# Interface mutations in a minibinder designed against FliW

The binder covered an exposed strand edge, with its adjoining loops and short helices, on the flagellar assembly factor FliW from Blastopirellula. This surface presented free backbone groups, hydrophobic side chains and several arginines.

Target sequence: MDIYTARFGKLEIVDEDVILFADGLIGFESLVNWILLSDEQSEDLGWLQSLEQPEVALAVVSPRRYAPDYRVRLEKEEVSPIRLTADDEVFVLTIVSKHEDSLTVNLRAPVVINLTKQLGRQIVTSDDQPLQFEIQGGASYYRKSA

Starting 63-residue binder: MLRFFYSNYFEIVNELPNDKKLTFKAVYYFEEESEKTGKEERVFIWVYEDEEGNKYNVLAIRG

Predicted starting complex, target first:
């Protein structure tokens, strides 16, 4: 099936490429069908492209890019909507946002993708996790350019 | 490398017991680059608990 995007032009996709975010993403709660793309120029950069709105594509990166010691505990209740099991292929990513001419990520709201089951969820993590797994430096780290 | 996290948790098991009722509790996630090889690893520790409160941790590494 062919889809048209503002950033990437025409893409040929199959049903297995589509990831369902039943609750959408923060700021895009009504957009539920997404695809995960790699950037041609950077292996560390990905894109979540909406299928409902061709102009919406969100940059995603590994949390380790901004926090080398990034660690998170995801509770059963947080990941049950995406039916995670130990046998599934899973990615944990963060969305890159622009704030006052700088780029930021929210390390307390990772995007968790179950690739095996084609389900994704953006999860706001709690501060009351065991201290040895708390994210270094609080909720997020900032970089001025990506 | 993974031995550092190993010392902070209960014993990692190769498989879950099949004679107990287990409840999935949480998954820990972190990323680690080996200082010796430079390879990036996505590390998952899956935590289960039996009815007596014993914890069973399963390690999964994704490249």
């Amino acid at each position: 099936m062919d889809i048209y995007t503002a950033r990437f032009g025409k893409l040929e996709i199959v049903d297995e490429d589509v990831i369902l975010f039943a609750d959408g993403l923060i700021g895009f709660e009504s957009l539920v069908n997404w695809i995960l793309l790699s950037d041609e120029q950077s292996e560390d950069l990905g894109w979540l492209q909406s299928l409902e709105q061709p102009e919406v594509a969100l940059a995603v990166v590994s949390p380790r890019r901004y926090a080398p010691d990034y660690r998170v505990r995801l509770e059963k209740e947080e990941v049950s909507p995406i039916r995670l099991t130990a046998d599934d292929e899973v990615f944990v990513l963060t969305i890159v946002s622009k704030h006052e001419d700088s780029l930021t990520v929210n390390l307390r709201a990772p995007v968790v993708i179950n690739l095996t089951k084609q389900l994704g969820r953006q999860i706001v993590t709690s501060d009351d996790q065991p201290l040895q797994f708390e994210i270094q430096g609080g909720a997020s780290y900032y970089r001025k350019s990506a | 490398m993974l031995r550092f996290f190993y010392s902070n948790y209960f014993e990692i098991v190769n498989e879950l017991p099949n004679d107990k009722k287990l409840t999935f509790k949480a998954v820990y996630y972190f990323e680690e680059e080996s200082e010796k090889t430079g390879k990036e690893e996505r590390v998952f520790i899956w935590v289960y608990e039996d009815e007596e409160g014993n914890k069973y941790n399963v390690l999964a590494i994704r490249g």

Binder strand 2 paired with the backbone of target Val72, Leu74 and Lys76, while strands 3 and 4 met the region around target Ala86. All structures were models, and binding effects were predicted from their interfaces rather than measured. Each candidate carried binder mutations and was compared with the parent sequence, the best design at that point.

## Tyr9 to Phe, Tyr28 to Gln, Glu33 to Asp, Tyr48 to Ile

Loop residue Tyr9 and strand 2 residue Tyr28 lay against target Phe133, and Tyr28 hydrogen-bonded to target Arg73. Glu33 and Tyr48 grazed target Arg64 and Ala86, respectively. With these mutations in place, the binder was predicted to fall far below the parent sequence. No reliable pose emerged, and the individual effects could not be separated.

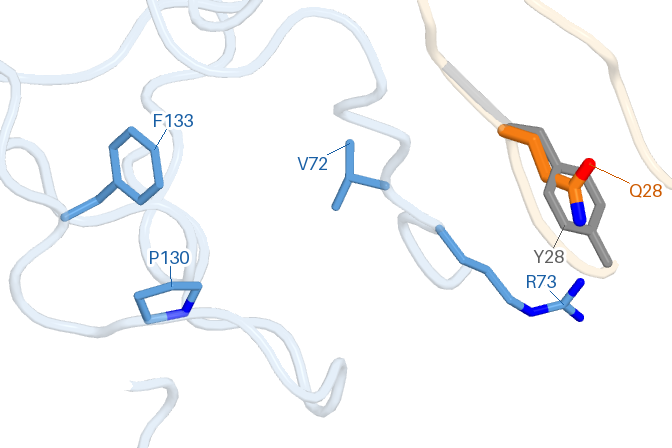
Tyr28 to Gln near target Arg73 and Phe133, with the old side chain gray, the new one orange and target residues blue. Throughout, dashed lines are the polar contacts of just the one model drawn; the description keeps to bonds found in a majority of the models.

## Tyr29 to Lys

Tyr29, on strand 2, paired with the backbone of target Val72 and rested against target Val72 and Val92. Lysine weakened predicted binding greatly. The binder could not be placed reliably, plausibly because a charged chain suited this hydrophobic patch poorly.

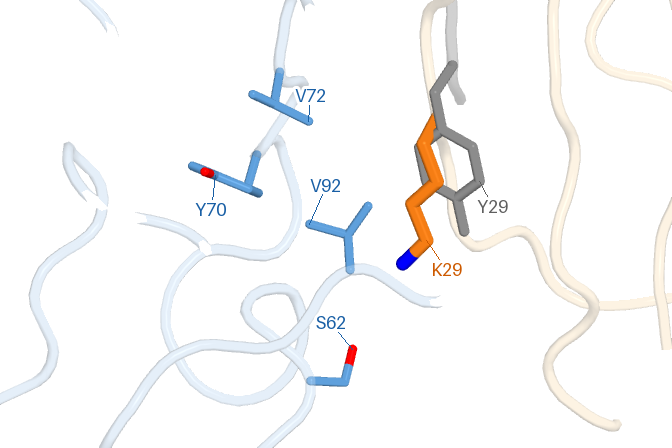
Tyr29 to Lys beside target Tyr70, Val72 and Val92.

## Phe10 to Lys

Phe10, on strand 1, had no persistent target contact. With lysine, predicted binding improved relative to the parent sequence, and the mutation was kept. Lys10 also lacked a stable partner, leaving the gain unexplained locally. Elsewhere, binder Glu31 gained a backbone hydrogen bond to target Arg64, and binder Ile45 met target Phe133.

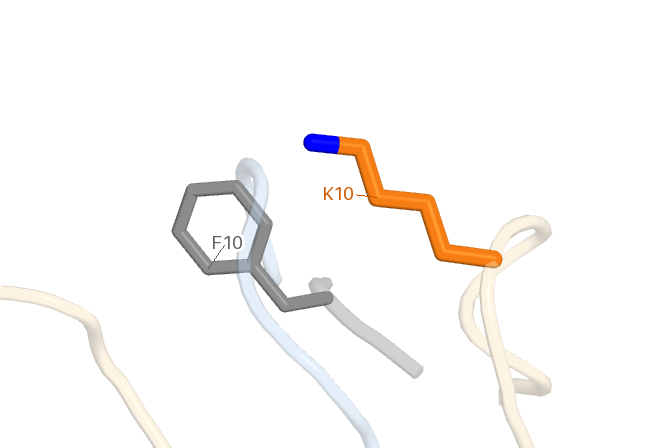
Phe10 to Lys, superimposed, with no target residue close enough to draw.

## Leu2 to Pro, Tyr29 to Arg, Tyr56 to Arg, Asn57 to Tyr

Leu2 brushed target Arg71, and Tyr29 covered the target valines. On strand 4, Tyr56 contacted target Ala139 and Asn57 paired with the backbone of target Tyr141. With these mutations, the binder was expected to underperform the parent sequence severely. Its placement was uncertain. A charge at position 29 was again suspect, although not isolated here.

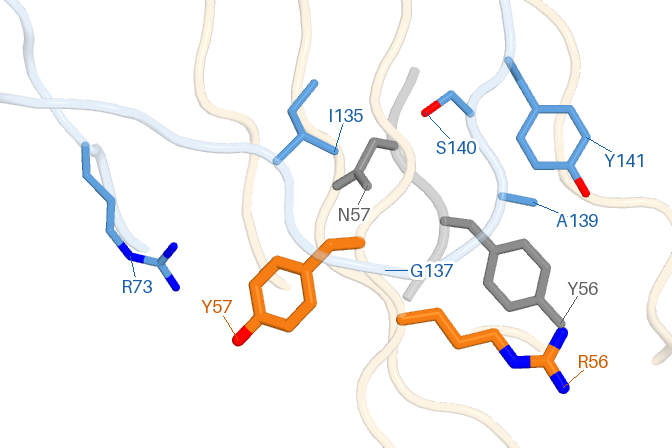
Asn57 to Tyr and Tyr56 to Arg, overlaid on the parent pose near target Ala139 and Tyr141.

## Met1 to Tyr, Pro17 to Phe, Glu31 to Trp, Phe44 to Ile

Glu31, on strand 2, hydrogen-bonded to target Ser62 and Arg64, and Phe44, on strand 3, lay against target Val90. Met1 grazed target Arg71, while Pro17 had no regular partner. The combination weakened predicted binding. In a shifted pose, Phe17 reached target Tyr141, but Trp31 lost the hydrogen bonds and Ile44 scarcely reached target Val90. Either loss may have contributed.

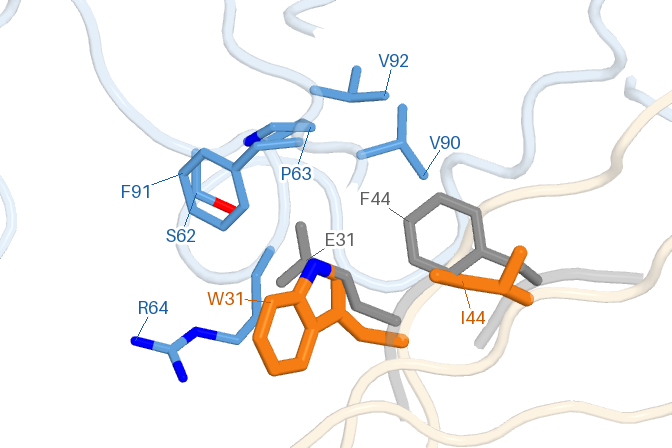
Glu31 to Trp and Phe44 to Ile near target Ser62, Arg64 and Val90.

## Arg62 to Tyr

Arg62, on strand 4, hydrogen-bonded to the backbone of target Ala86 and Asp88. With tyrosine, predicted binding stayed about level, and the parent sequence was retained. Tyr62 kept the Asp88 bond, and a pose shift let binder Lys10 bond to the backbone of target Asp87, perhaps compensating.

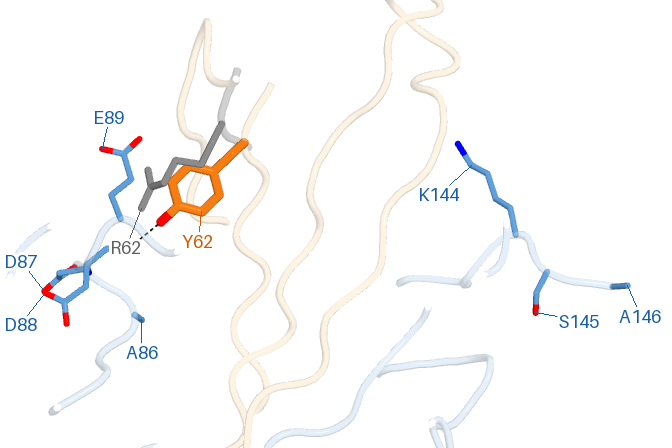
Arg62 to Tyr beside target Ala86, Asp87 and Asp88.

## Asn8 to Phe, Phe24 to Leu, Trp46 to Phe, Arg62 to Lys

Asn8 bonded to the backbone of target Gly138, and Phe24 contacted target Lys76 and Val79. Trp46 covered target Leu84 through Ala86, the loop that Arg62 also held. With these mutations in place, the binder was predicted to underperform the parent sequence. Phe46 and Lys62 preserved their contacts, and Phe8 met target Phe133 and Ile135. However, Leu24 only skimmed its partners and binder Glu40 lost its salt bridge to target Arg64, both possible causes.

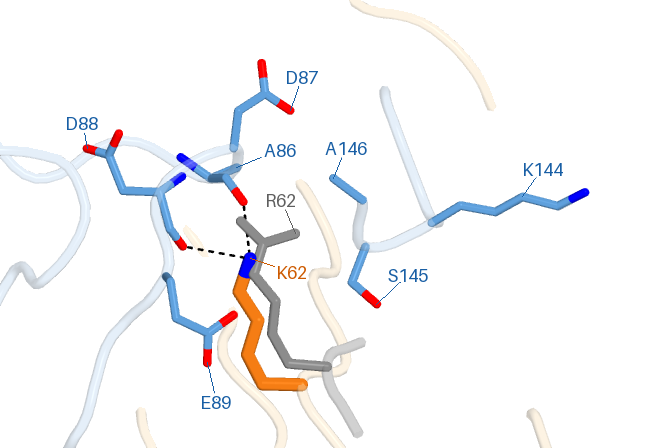
Arg62 to Lys beside target Ala86 and Asp88.

## Phe24 to Ser

Phe24, on strand 2, leaned on the target helix at Lys76 and Val79. Serine sharply weakened predicted binding. No dependable pose was obtained. Together with the reduced contact of leucine, this suggested a need for a large hydrophobic side chain.

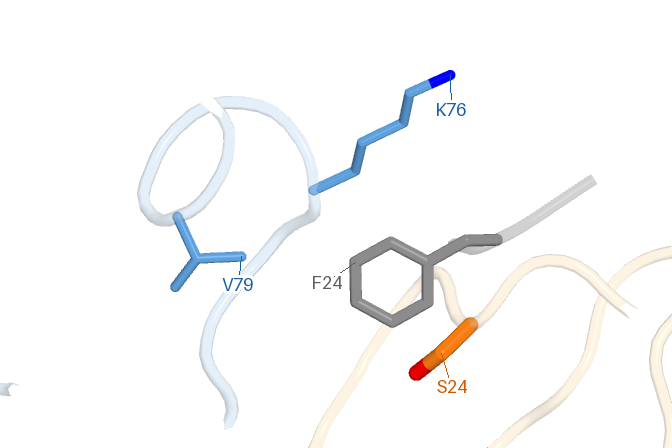
Phe24 to Ser, overlaid on the parent pose beside target Lys76 and Val79.

## Ala60 to Val

Ala60, on strand 4, made no consistent target contact. With valine, computed binding improved over the parent sequence, and the mutation was carried forward. Val60 lightly touched target Ala86, and the pose shifted, bringing binder Leu2 against target Leu36 and binder Tyr6 into a hydrogen bond with target Ser62. Valine's preference for strands may have helped.

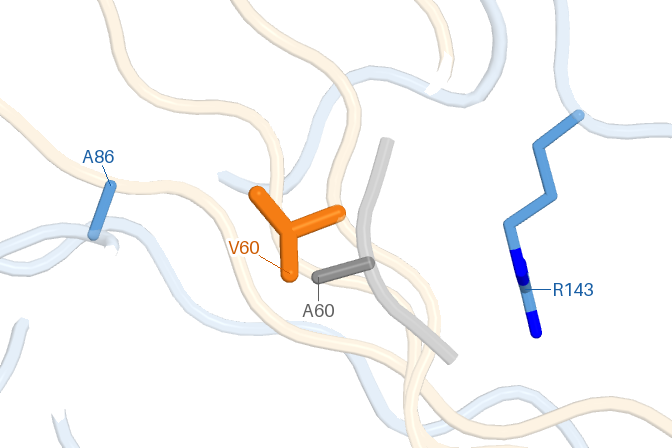
Ala60 to Val near target Ala86 and Arg143.

## Lys55 to Asn

Lys55, on strand 4, had no lasting target partner. With asparagine in place, the binder was predicted to roughly match the parent sequence, which was retained. Asn55 only grazed target Gln136, consistent with a peripheral position.

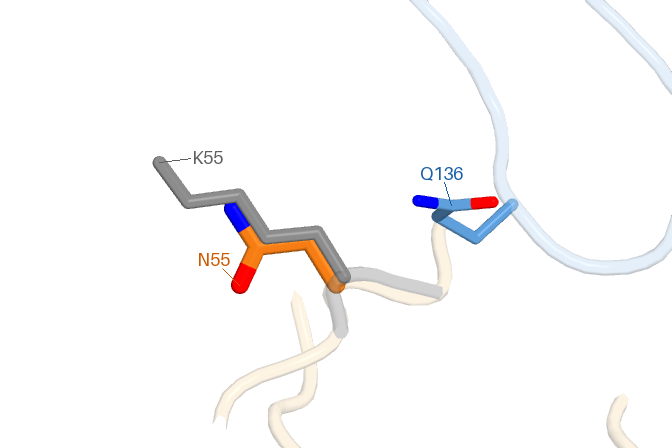
Lys55 to Asn near target Gln136.

## Ala26 to Gln, Tyr29 to Gln, Ile45 to Tyr, Asn54 to Asp

Ala26 contacted target Arg73, Tyr29 the target valines and Ile45 target Phe133, while Asn54 lacked a stable partner. These mutations greatly weakened predicted binding. The complex had no well-defined arrangement. Glutamine is neutral, so losing the ring at position 29 may have mattered even without added charge, although the other mutations confounded this reading.

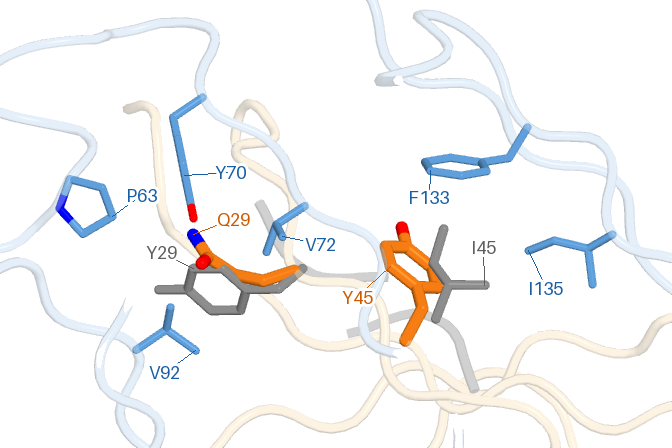
Tyr29 to Gln and Ile45 to Tyr, overlaid on the parent pose near target Val72, Val92 and Phe133.

## Glu32 to Arg

Glu32, on strand 2, brushed target Arg64. With arginine, predicted binding was essentially unchanged, and the parent sequence stood. The pose shifted, but Arg32 remained equally marginal, suggesting that charge mattered little here.

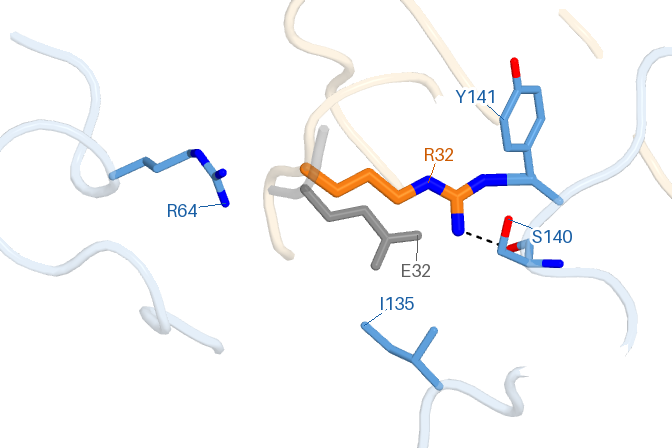
Glu32 to Arg near target Arg64 and Ile135.

## Ala26 to Arg, Tyr29 to Met, Tyr48 to Leu, Asn54 to Thr

Ala26 sat against target Arg73 and Tyr29 against target Val72 and Val92. Tyr48 skimmed target Ala86, and Asn54 had no regular contact. With these mutations, the binder was expected to trail the parent sequence by a wide margin. No trustworthy pose resulted. Methionine may have replaced the ring poorly, or Arg26 may have repelled target Arg73.

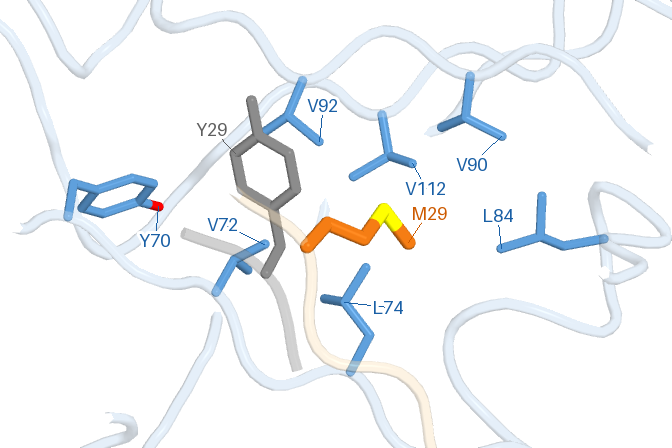
Tyr29 to Met among target Val72, Leu74, Val90 and Val92.

## Val58 to Leu

Val58, on strand 4, did not consistently reach the target. Leucine improved predicted binding and entered the parent sequence. Leu58 just reached target Ala86, possibly filling space beside that loop, although so light a contact did not fully explain the gain.

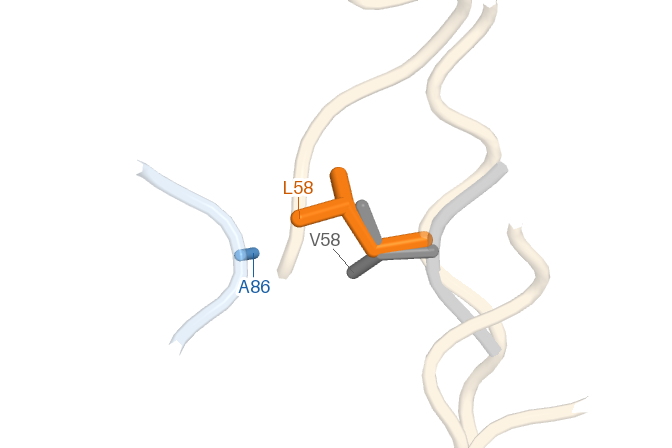
Val58 to Leu near target Ala86.

## Tyr28 to Glu

Tyr28 lay along target Arg73 and hydrogen-bonded to it. With glutamate, modelled binding remained comparable to the parent sequence, and the mutation was not adopted. Glu28 kept the packing and formed a salt bridge with that arginine, apparently an even exchange.

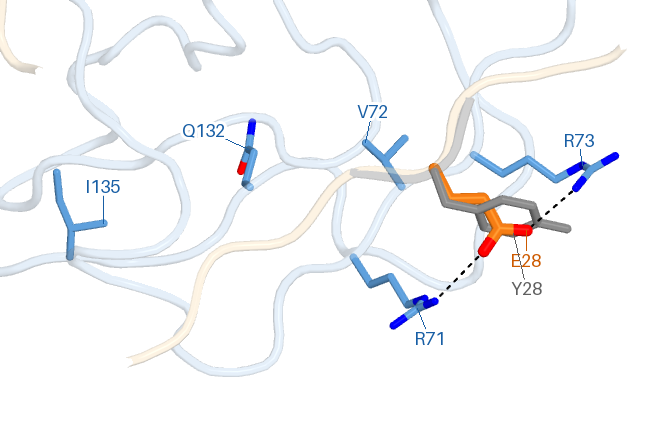
Tyr28 to Glu beside target Arg71 and Arg73.

## Leu2 to Val, Asn18 to Lys, Tyr28 to Glu, Glu32 to Arg

Leu2 contacted target Leu36, and Tyr28 held target Arg73. Glu32 grazed target Arg64, Tyr142 and Arg143, while loop residue Asn18 had no steady partner. With these mutations in place, the binder was predicted to outbind the parent sequence, and all were kept.

In a shifted pose, Val2 paired with the backbone of target Ser38, and binder Met1 settled against target Phe8, Ser38 and Asp39. Glu28 formed a salt bridge with target Arg73 and contacted target Leu131 and Phe133. Lys18 and Arg32 stayed peripheral. Because the mutations at 28 and 32 had each been about neutral alone, the rearranged N-terminus was a plausible but unproven contributor.

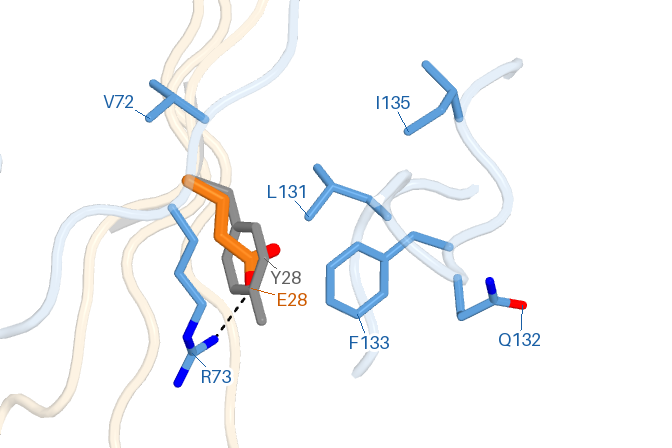
Tyr28 to Glu beside target Arg73, Leu131 and Phe133.

## Arg32 to Tyr

Arg32 made only glancing contact with target Arg64. Tyrosine greatly weakened predicted binding. Tyr32 was just as marginal, so local contacts did not explain the result. The pose shifted, and binder Met1 lost its packing against target Phe8, Leu37 and Ser38, suggesting an indirect effect.

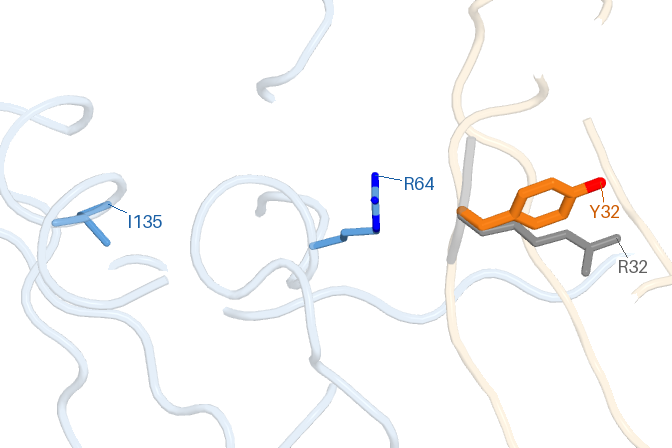
Arg32 to Tyr near target Arg64 and Ile135.

## Phe44 to Val

Phe44 rested on target Val90. With valine, predicted binding deteriorated relative to the parent sequence. Val44 kept that contact, but binder Tyr29 exchanged packing on target Val72 for target Val90 and Phe91. Tyr29 had also reached target Val90 in the Ile44 candidate, suggesting that smaller side chains left a gap.

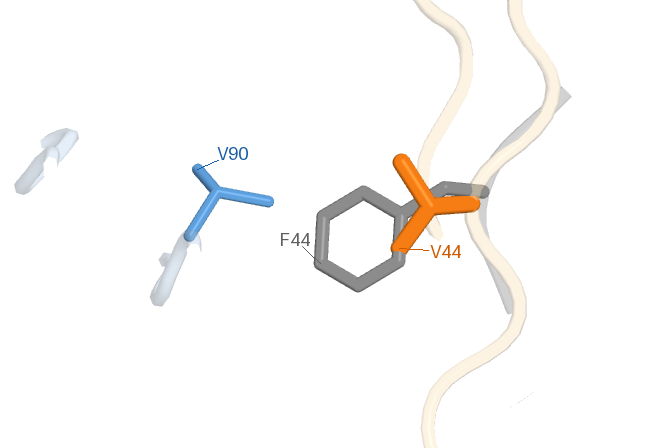
Phe44 to Val beside target Val90.

## Glu35 to Asn

Loop residue Glu35 had no sustained target contact. With asparagine in place, the binder was expected to perform much like the parent sequence, which was retained. Asn35 likewise found no stable partner, probably accounting for the tolerance.

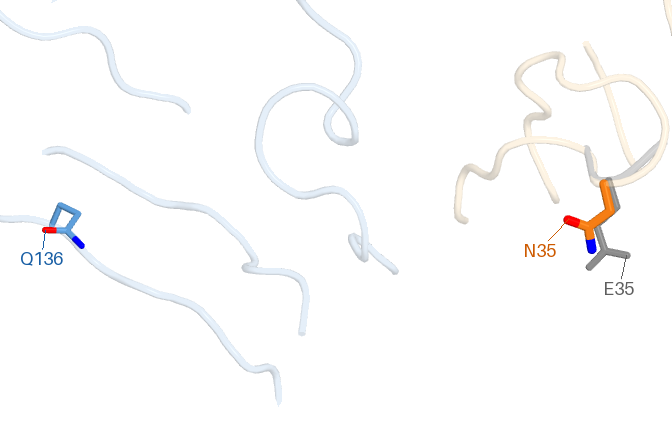
Glu35 to Asn near target Gln136.

## Combined mutations

The best design carried Leu2 to Val, Phe10 to Lys, Asn18 to Lys, Tyr28 to Glu, Glu32 to Arg, Val58 to Leu and Ala60 to Val. Its interface was confidently modelled, and its predicted binding far exceeded that of the start.

Final sequence: MVRFFYSNYKEIVNELPKDKKLTFKAVEYFERESEKTGKEERVFIWVYEDEEGNKYNLLVIRG

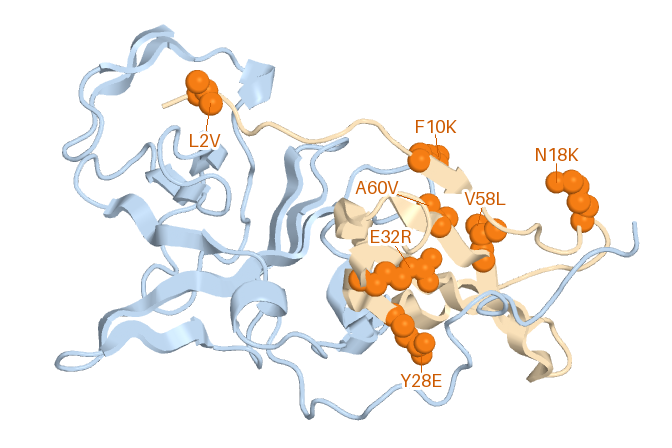
The whole complex, with the target pale blue, the binder pale orange and side chains differing from the start as orange spheres.

The predictions favored a binder strand paired along target Val72 to Lys76, with large aromatic side chains on the neighboring hydrophobic surface: Phe24 on target Lys76 and Val79, Tyr29 on target Val72 and Val92, and Phe44 on target Val90. Single mutations supported each of these. Binder position 28 accepted tyrosine or glutamate opposite target Arg73, and position 62 accepted arginine or tyrosine as a hydrogen-bond donor to the target loop.

The predictions also favored lysine at binder position 10 and somewhat larger aliphatic residues at 58 and 60. Less direct evidence supported acidic Glu31 and Glu40 near target Arg64, an aromatic residue at 46 over target Leu84 to Ala86, and an N-terminus lying along target Leu36 to Ser38. They disfavored replacing binder Tyr29, shrinking Phe24 or Phe44, and placing tyrosine at position 32.